Engineer: What surface of the target does this binder cover?

Analyst: A mostly helical patch of large ribosomal subunit protein eL31, where lysines and arginines lie beside an exposed proline and tryptophan.

Engineer: The target's sequence is: MAPLKKGGEKKKGRSAINEVVTREYTINVHKRIHGISFKKRAPRAIKEIRKFAMKEMGTPDVRIDTRLNKAVWAKGVRNVPYRMRVRLSRKRNEDEDSPNKLYTLVTYVPVTTYKGLQTVNVDEN

The starting minibinder, 68 residues long, is: GLVDRVRAELRPLFVEAFDTEDDEEMDRLLDEAFERAAAATRRRAPGLSDEEVEEVVARVAQLVYFGQ

In silico complex, binder last:
């Protein structure tokens, strides 16, 4: 049985920082699927995006938003985007009995250009 | 139609592949699914070019991936 959350103090500080860490990245999908057969690029691109998120956010539990999935597959299994703008949001897992206390949600950020885009922190409260 | 019939035949194998967590096992299952889908497409439409067969197979994979 998970311990009850201790109350009584303001909910600022370490927990808020760890639960709401959101960054936007431009991910080079082409580099990450180099050498993969054209027939299998879309499903591998999704898995490579998951690996990127695990590395950047430090969570083994990574969830891919449906809009991102559709954006990767938009031109079929063989023709994946070269780059994608994504938002990685590390959040607290609501199942307190889960072996993973945190997870990362990866969402799609539609852009018209990648020029000048940098990795940035985003406030999503 | 052709895509629907090939999809119906190969859906279980594509679903298994896409549900596989291990990257290399998924790749192996997808290779098998693509080969079988191509063979099924050629059997059902023997006049298609290799490129047309590949387009059918790619469409089937996409439909299964998104639950159709």
């Amino acid at each position: 049985m998970a311990p009850l959350k201790k109350g009584g103090e303001k909910k600022k500080g370490r927990s808020a920082i760890n639960e709401v860490v959101t960054r936007e990245y431009t991910i080079n999908v082409h580099k990450r699927i180099h050498g993969i057969s054209f027939k299998k690029r879309a499903p591998r691109a999704i898995k490579e995006i998951r690996k990127f998120a695990m590395k950047e956010m430090g969570t083994p539990d990574v969830r891919i938003d449906t809009r991102l999935n559709k954006a990767v597959w938009a031109k079929g299994v063989r023709n994946v985007p070269y780059r994608m703008r994504v938002r990685l949001s590390r959040k607290r897992n609501e199942d307190e009995d889960s072996p993973n206390k945190l997870y990362t949600l990866v969402t799609y950020v539609p852009v018209t250009t990648y020029k000048g885009l940098q990795t940035v922190n985003v406030d999503e409260n | 139609g052709l895509v629907d019939r090939v999809r119906a035949e190969l859906r279980p194998l594509f679903v298994e592949a896409f549900d596989t967590e291990d990257d290399e096992e998924m790749d192996r299952l997808l290779d098998e699914a693509f080969e079988r889908a191509a063979a099924a497409t050629r059997r059902r439409a023997p006049g298609l070019s290799d490129e047309e067969v590949e387009e059918v197979v790619a469409r089937v994979a996409q439909l299964v991936y998104f639950g159709q």

How are its variants judged?

Analyst: Each is compared with the running best, and only improvements are carried forward. All structures and effects come from computed predictions, not measurements.

Engineer: Would F18M be a gain or a loss for binding?

Analyst: A predicted loss. Phe18, in the binder's first helix, rests against target Pro43 and Trp73. With methionine the binder cannot be placed reliably, which suggests that a flexible chain replaces the ring poorly.

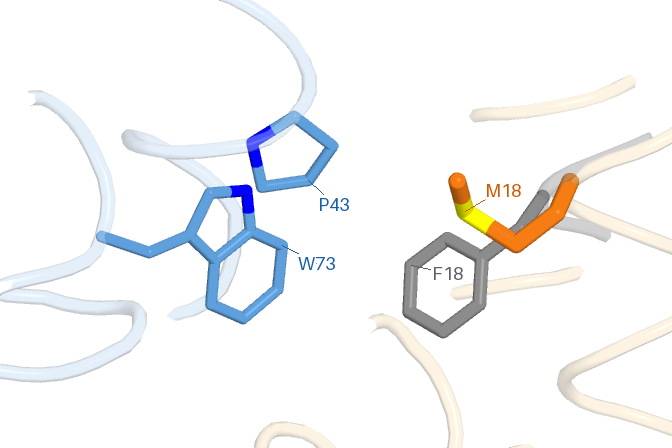
F18M overlaid on the earlier pose, with the old side chain gray, the new one orange, and target Pro43 and Trp73 blue. Only one of the repeated predictions is pictured each time, with dashes for its possible hydrogen bonds; the text goes by what most predictions agree on, which may be fewer bonds.

Engineer: Is complex formation favoured or disfavoured by A58S?

Analyst: Neither; predicted binding is about the same, so alanine stays. Ala58, in the binder's third helix, grazes target Val77 and Arg78, and serine only grazes Val77. Both seem too short to contribute much.

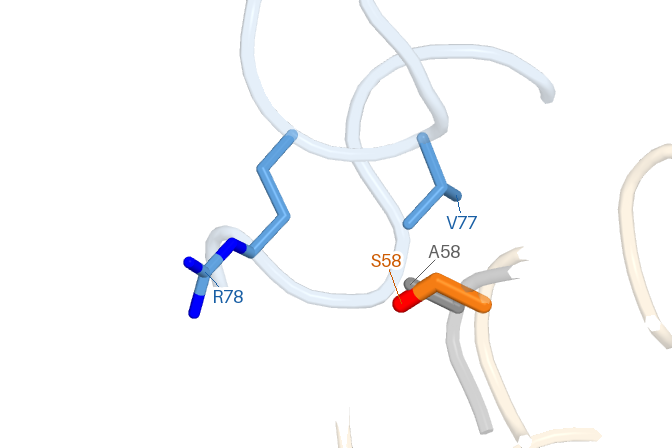
A58S beside target Val77 and Arg78.

Engineer: Does binding get worse or better with Y65Q?

Analyst: Better, by the prediction, making this the running best. In the third helix, Tyr65 hydrogen-bonds to target Asn69 and leans on Asn69 and Trp73. Glutamine lies against target Pro43 and Ile46, hydrogen-bonds to Trp73, and bonds to Asn69 through its own backbone. A slimmer polar side chain apparently fits better here.

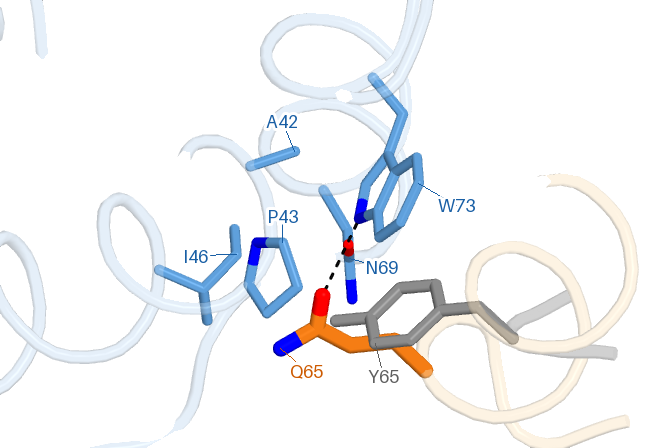
Y65Q among target Ala42, Pro43, Ile46, Asn69 and Trp73.

Engineer: Is binding worse or better with E54Q/Q65F?

Analyst: Far worse, as modelled, with no dependable binding arrangement. The third helix gives up both the charge that pairs Glu54 with target Arg78 and the amide that bonds Gln65 to target Trp73. This round cannot separate their effects.

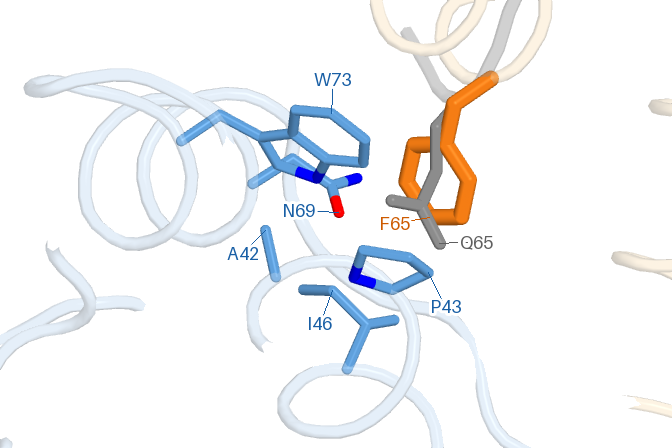
Q65F among target Ala42, Pro43, Ile46, Asn69 and Trp73.

Engineer: Tell me whether T20Y affects binding.

Analyst: It seems to: predicted binding weakens. This binder loop position hydrogen-bonds to target Lys47 through its backbone with either side chain, so the ring adds no contact. Binder Met26 also loses touch with target Arg44, which may contribute.

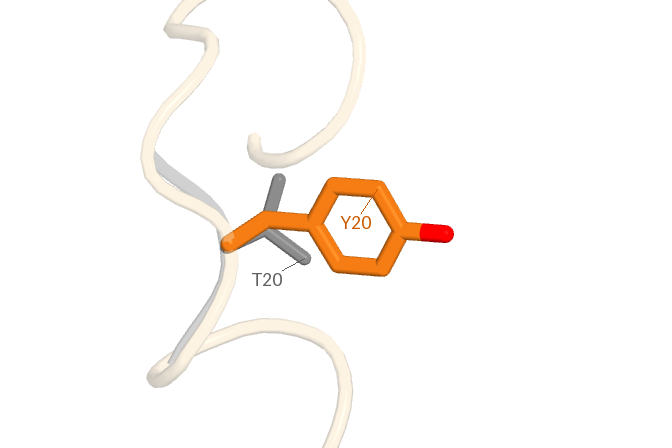
T20Y, with no target residue close enough to draw.

Engineer: Does A58Y make this a weaker binder?

Analyst: No, a stronger one in the prediction, and it joins Gln65 in the running best. Alanine here contacts only target Val77. Tyrosine also reaches Trp73 and Gly76 and hydrogen-bonds to the Trp73 backbone, plausibly filling space that alanine and serine leave open.

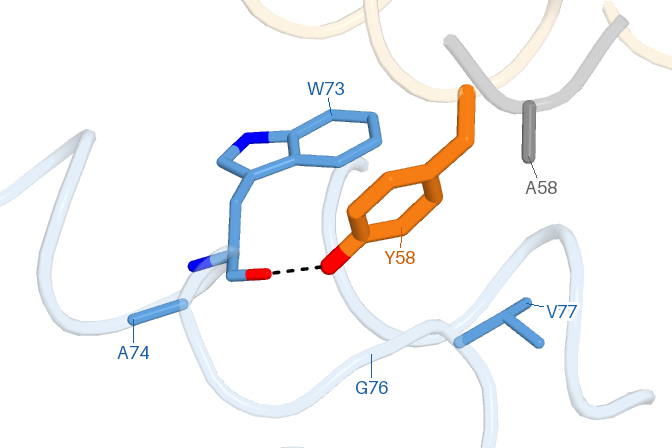
A58Y beside target Trp73, Ala74, Gly76 and Val77.

Engineer: Would Y58R be a gain or a loss?

Analyst: A computed loss. The tyrosine's packing and hydrogen bond give way to a glancing contact with target Trp73. Length alone seems insufficient, and positive charge may be unwelcome on this basic surface.

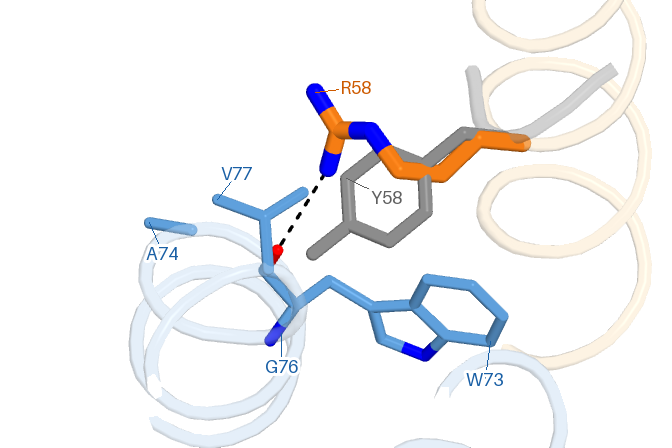
Y58R beside target Trp73, Ala74, Gly76 and Val77.

Engineer: Is complex formation favoured or disfavoured by D23Y/D31R?

Analyst: Strongly disfavoured in the prediction, which leaves the binder's placement uncertain. In its second helix, Asp23 forms salt bridges with target Arg44, Lys47 and Lys51, and Asp31 with target Lys40. Removing both acids and adding a positive charge probably spoils that match, though neither substitution is isolated.

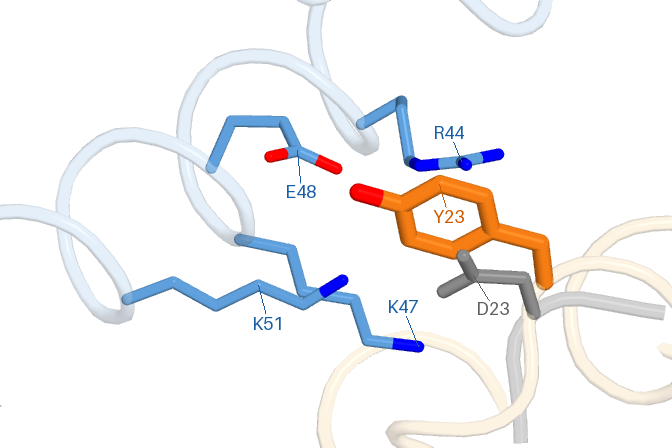
D23Y overlaid on the earlier pose, near target Arg44, Lys47, Glu48 and Lys51.

Engineer: Does binding get worse or better with F66H?

Analyst: Much worse, the model suggests. Phe66, near the end of the third helix, rests on target Asn69. Histidine keeps that contact and adds packing and a hydrogen bond with target Thr66, so the contacts do not explain the drop.

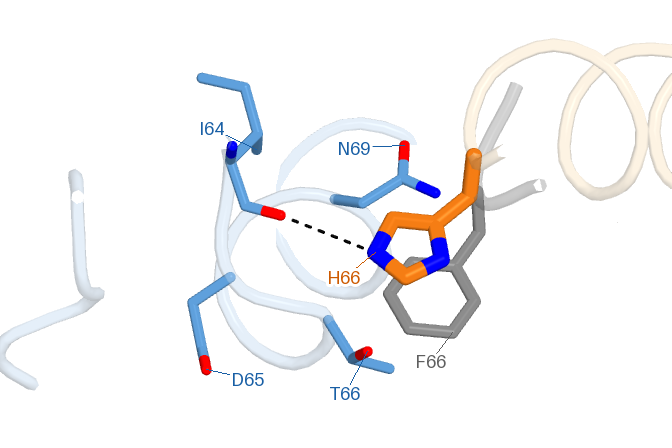
F66H near target Ile64, Asp65, Thr66 and Asn69.

Engineer: Is binding worse or better with Q65L?

Analyst: It is predicted to be far worse, and no trustworthy complex emerges. Binder Gln65 sits against target Pro43, Ile46 and Trp73 and hydrogen-bonds to the tryptophan. Leucine is similar in size but branched and nonpolar, which suggests that the amide matters.

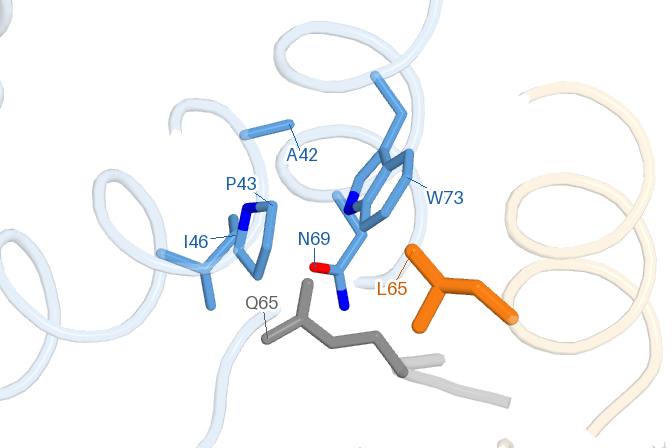
Q65L among target Ala42, Pro43, Ile46, Asn69 and Trp73.

Engineer: Tell me whether D31E affects binding.

Analyst: It appears to: modelled binding weakens. Glutamate preserves the aspartate's salt bridge to target Lys40 and even packs against that lysine. The contacts offer no clear reason for preferring the shorter acid.

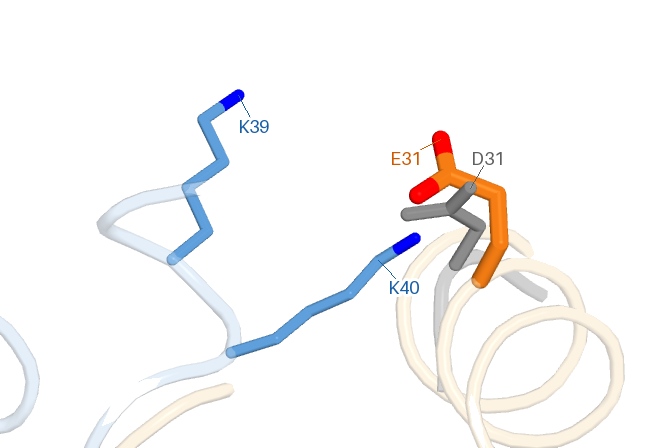
D31E beside target Lys39 and Lys40.

Engineer: Does A61F make this a weaker binder?

Analyst: Yes, far weaker by the prediction. Ala61, in the third helix, lies against target Trp73, and with phenylalanine the binder finds no convincing position. There is probably too little room for a ring.

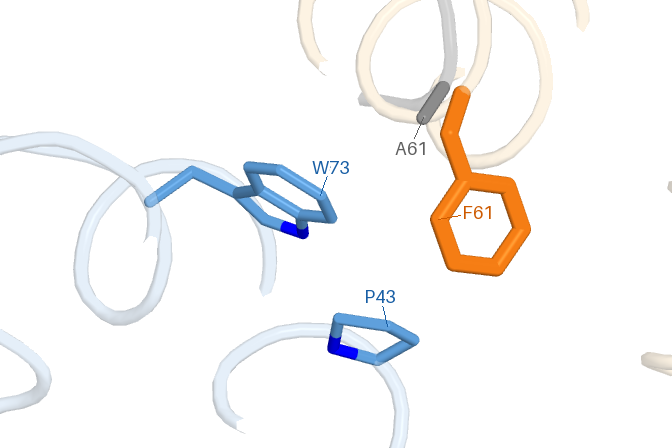
A61F beside target Pro43 and Trp73.

Engineer: Would F34Y be a gain or a loss?

Analyst: A predicted gain, carried into the running best. Phe34, in the second helix, lies along target Lys39. Tyrosine keeps that contact and adds a hydrogen bond to the lysine's backbone. The hydroxyl apparently outweighs some packing lost by binder Tyr58 and Gln65 around target Trp73.

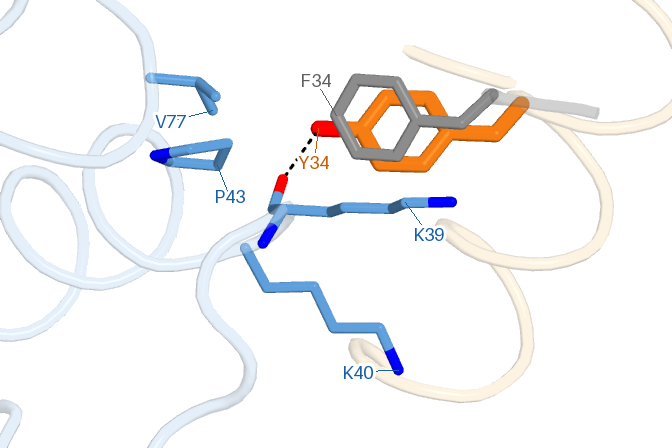
F34Y near target Lys39, Lys40, Pro43 and Val77.

Engineer: Is complex formation favoured or disfavoured by E21H/L30F?

Analyst: Heavily disfavoured, as computed. Binder loop position 21 keeps its backbone bond to target Lys47. In the second helix, Leu30 covers target Lys40 and Pro43, and phenylalanine reaches Lys39 too. Despite some new contacts elsewhere, Lys39 loses its hydrogen bond with binder Tyr34 and trades binder Glu54 for Asp31 as its salt-bridge partner. The ring may crowd that loop, but the charge lost at 21 could also matter.

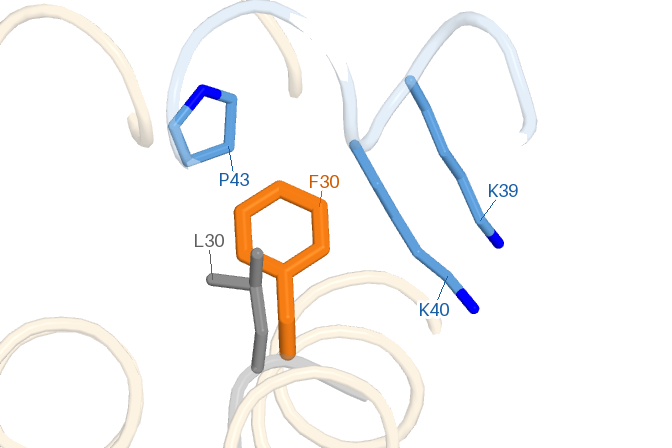
L30F beside target Lys39, Lys40 and Pro43.

Engineer: Does binding get worse or better with Q62K/Q65P?

Analyst: Worse is the expectation. Lysine keeps binder Gln62's contact with target Trp73 and bonds through its backbone to target Asn69. Proline holds none of Gln65's contacts steadily and may distort the third helix. It is the likelier cause, but is not tested alone.

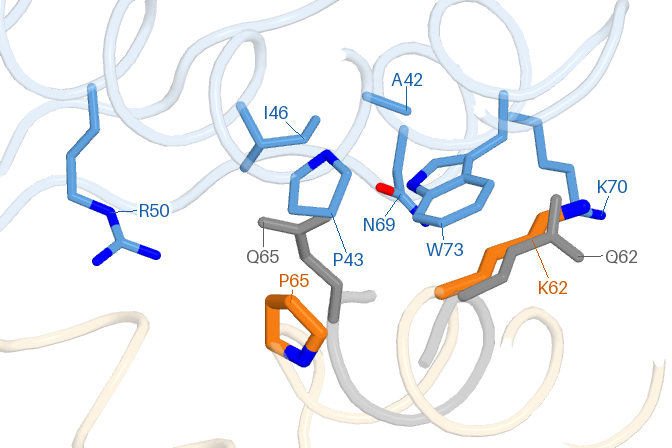
Q62K/Q65P among target Pro43, Ile46, Arg50, Asn69, Lys70 and Trp73.

Engineer: Is binding worse or better with F18S?

Analyst: Far worse in the prediction. The binder's ring no longer covers target Pro43, and serine merely brushes target Arg50. Together with the methionine result, this points to a need for a large, flat hydrophobic group.

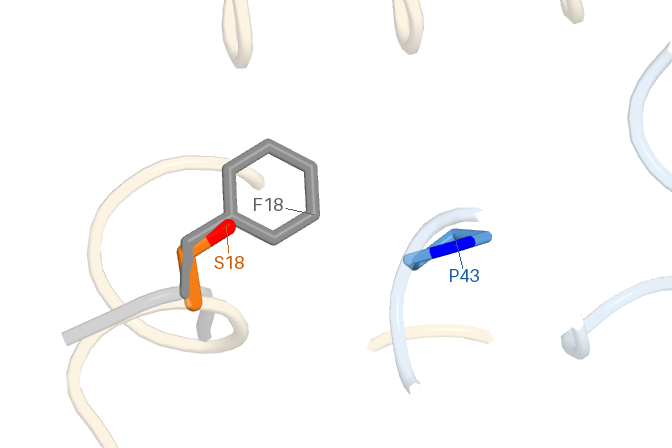
F18S beside target Pro43.

Engineer: Tell me whether Q62F/F66Q affects binding.

Analyst: It seems to: predicted binding improves, and the pair enters the running best. Binder Phe62 contacts target Lys70 as well as the Trp73 that glutamine touches. Binder position 66 shifts from target Asn69 and Lys70 to Thr66, while binder Ala61 regains contact with Trp73. A ring may be better placed at 62, but the credit belongs to the pair.

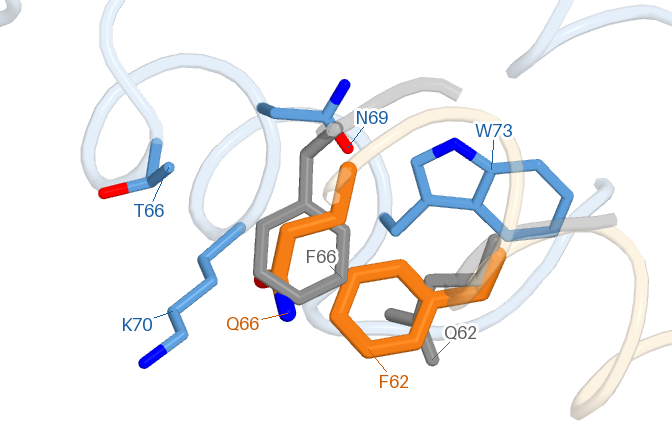
Q62F/F66Q near target Thr66, Asn69, Lys70 and Trp73.

Engineer: Which design ranks best overall?

Analyst: The one carrying F34Y/A58Y/Q62F/Y65Q/F66Q. It is predicted to bind far better than the start, with a confidently modelled interface.

Its sequence is: GLVDRVRAELRPLFVEAFDTEDDEEMDRLLDEAYERAAAATRRRAPGLSDEEVEEVVYRVAFLVQQGQ

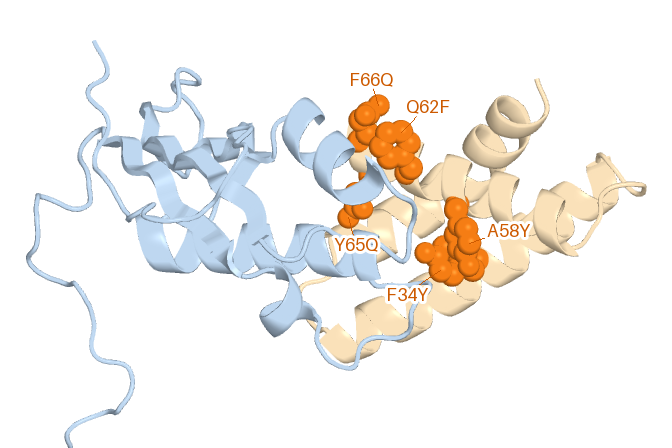
The final complex, with the target pale blue, the binder pale orange, and side chains that differ from the start as orange spheres.

Engineer: So what does this target want from a binder?

Analyst: The predictions favour acids facing its basic patch: binder Asp23 against target Arg44, Lys47 and Lys51, Asp27 against Arg44, and Asp31 against Lys40. The backbone of binder residues 20 to 22 also holds Lys47. Alongside, the binder's hydrophobic Phe18, Met26 and Leu30 cover target Pro43, and its Tyr34 offers both a ring and a hydroxyl to target Lys39.

On the binder's third helix, they favour tyrosine at 58 against target Lys39 and Val77, a small alanine at 61 against target Trp73, and glutamine at 65 hydrogen-bonding between target Pro43 and Trp73. Binder Phe62 and Gln66 are favoured together.

They argue against losing the rings at binder positions 18 and 58, adding bulk at 20 or 61, lengthening the acid at 31, or placing a nonpolar residue at 65 or histidine at 66. Removing the second helix's acids or enlarging Leu30 also looks risky, though that evidence comes only from paired substitutions.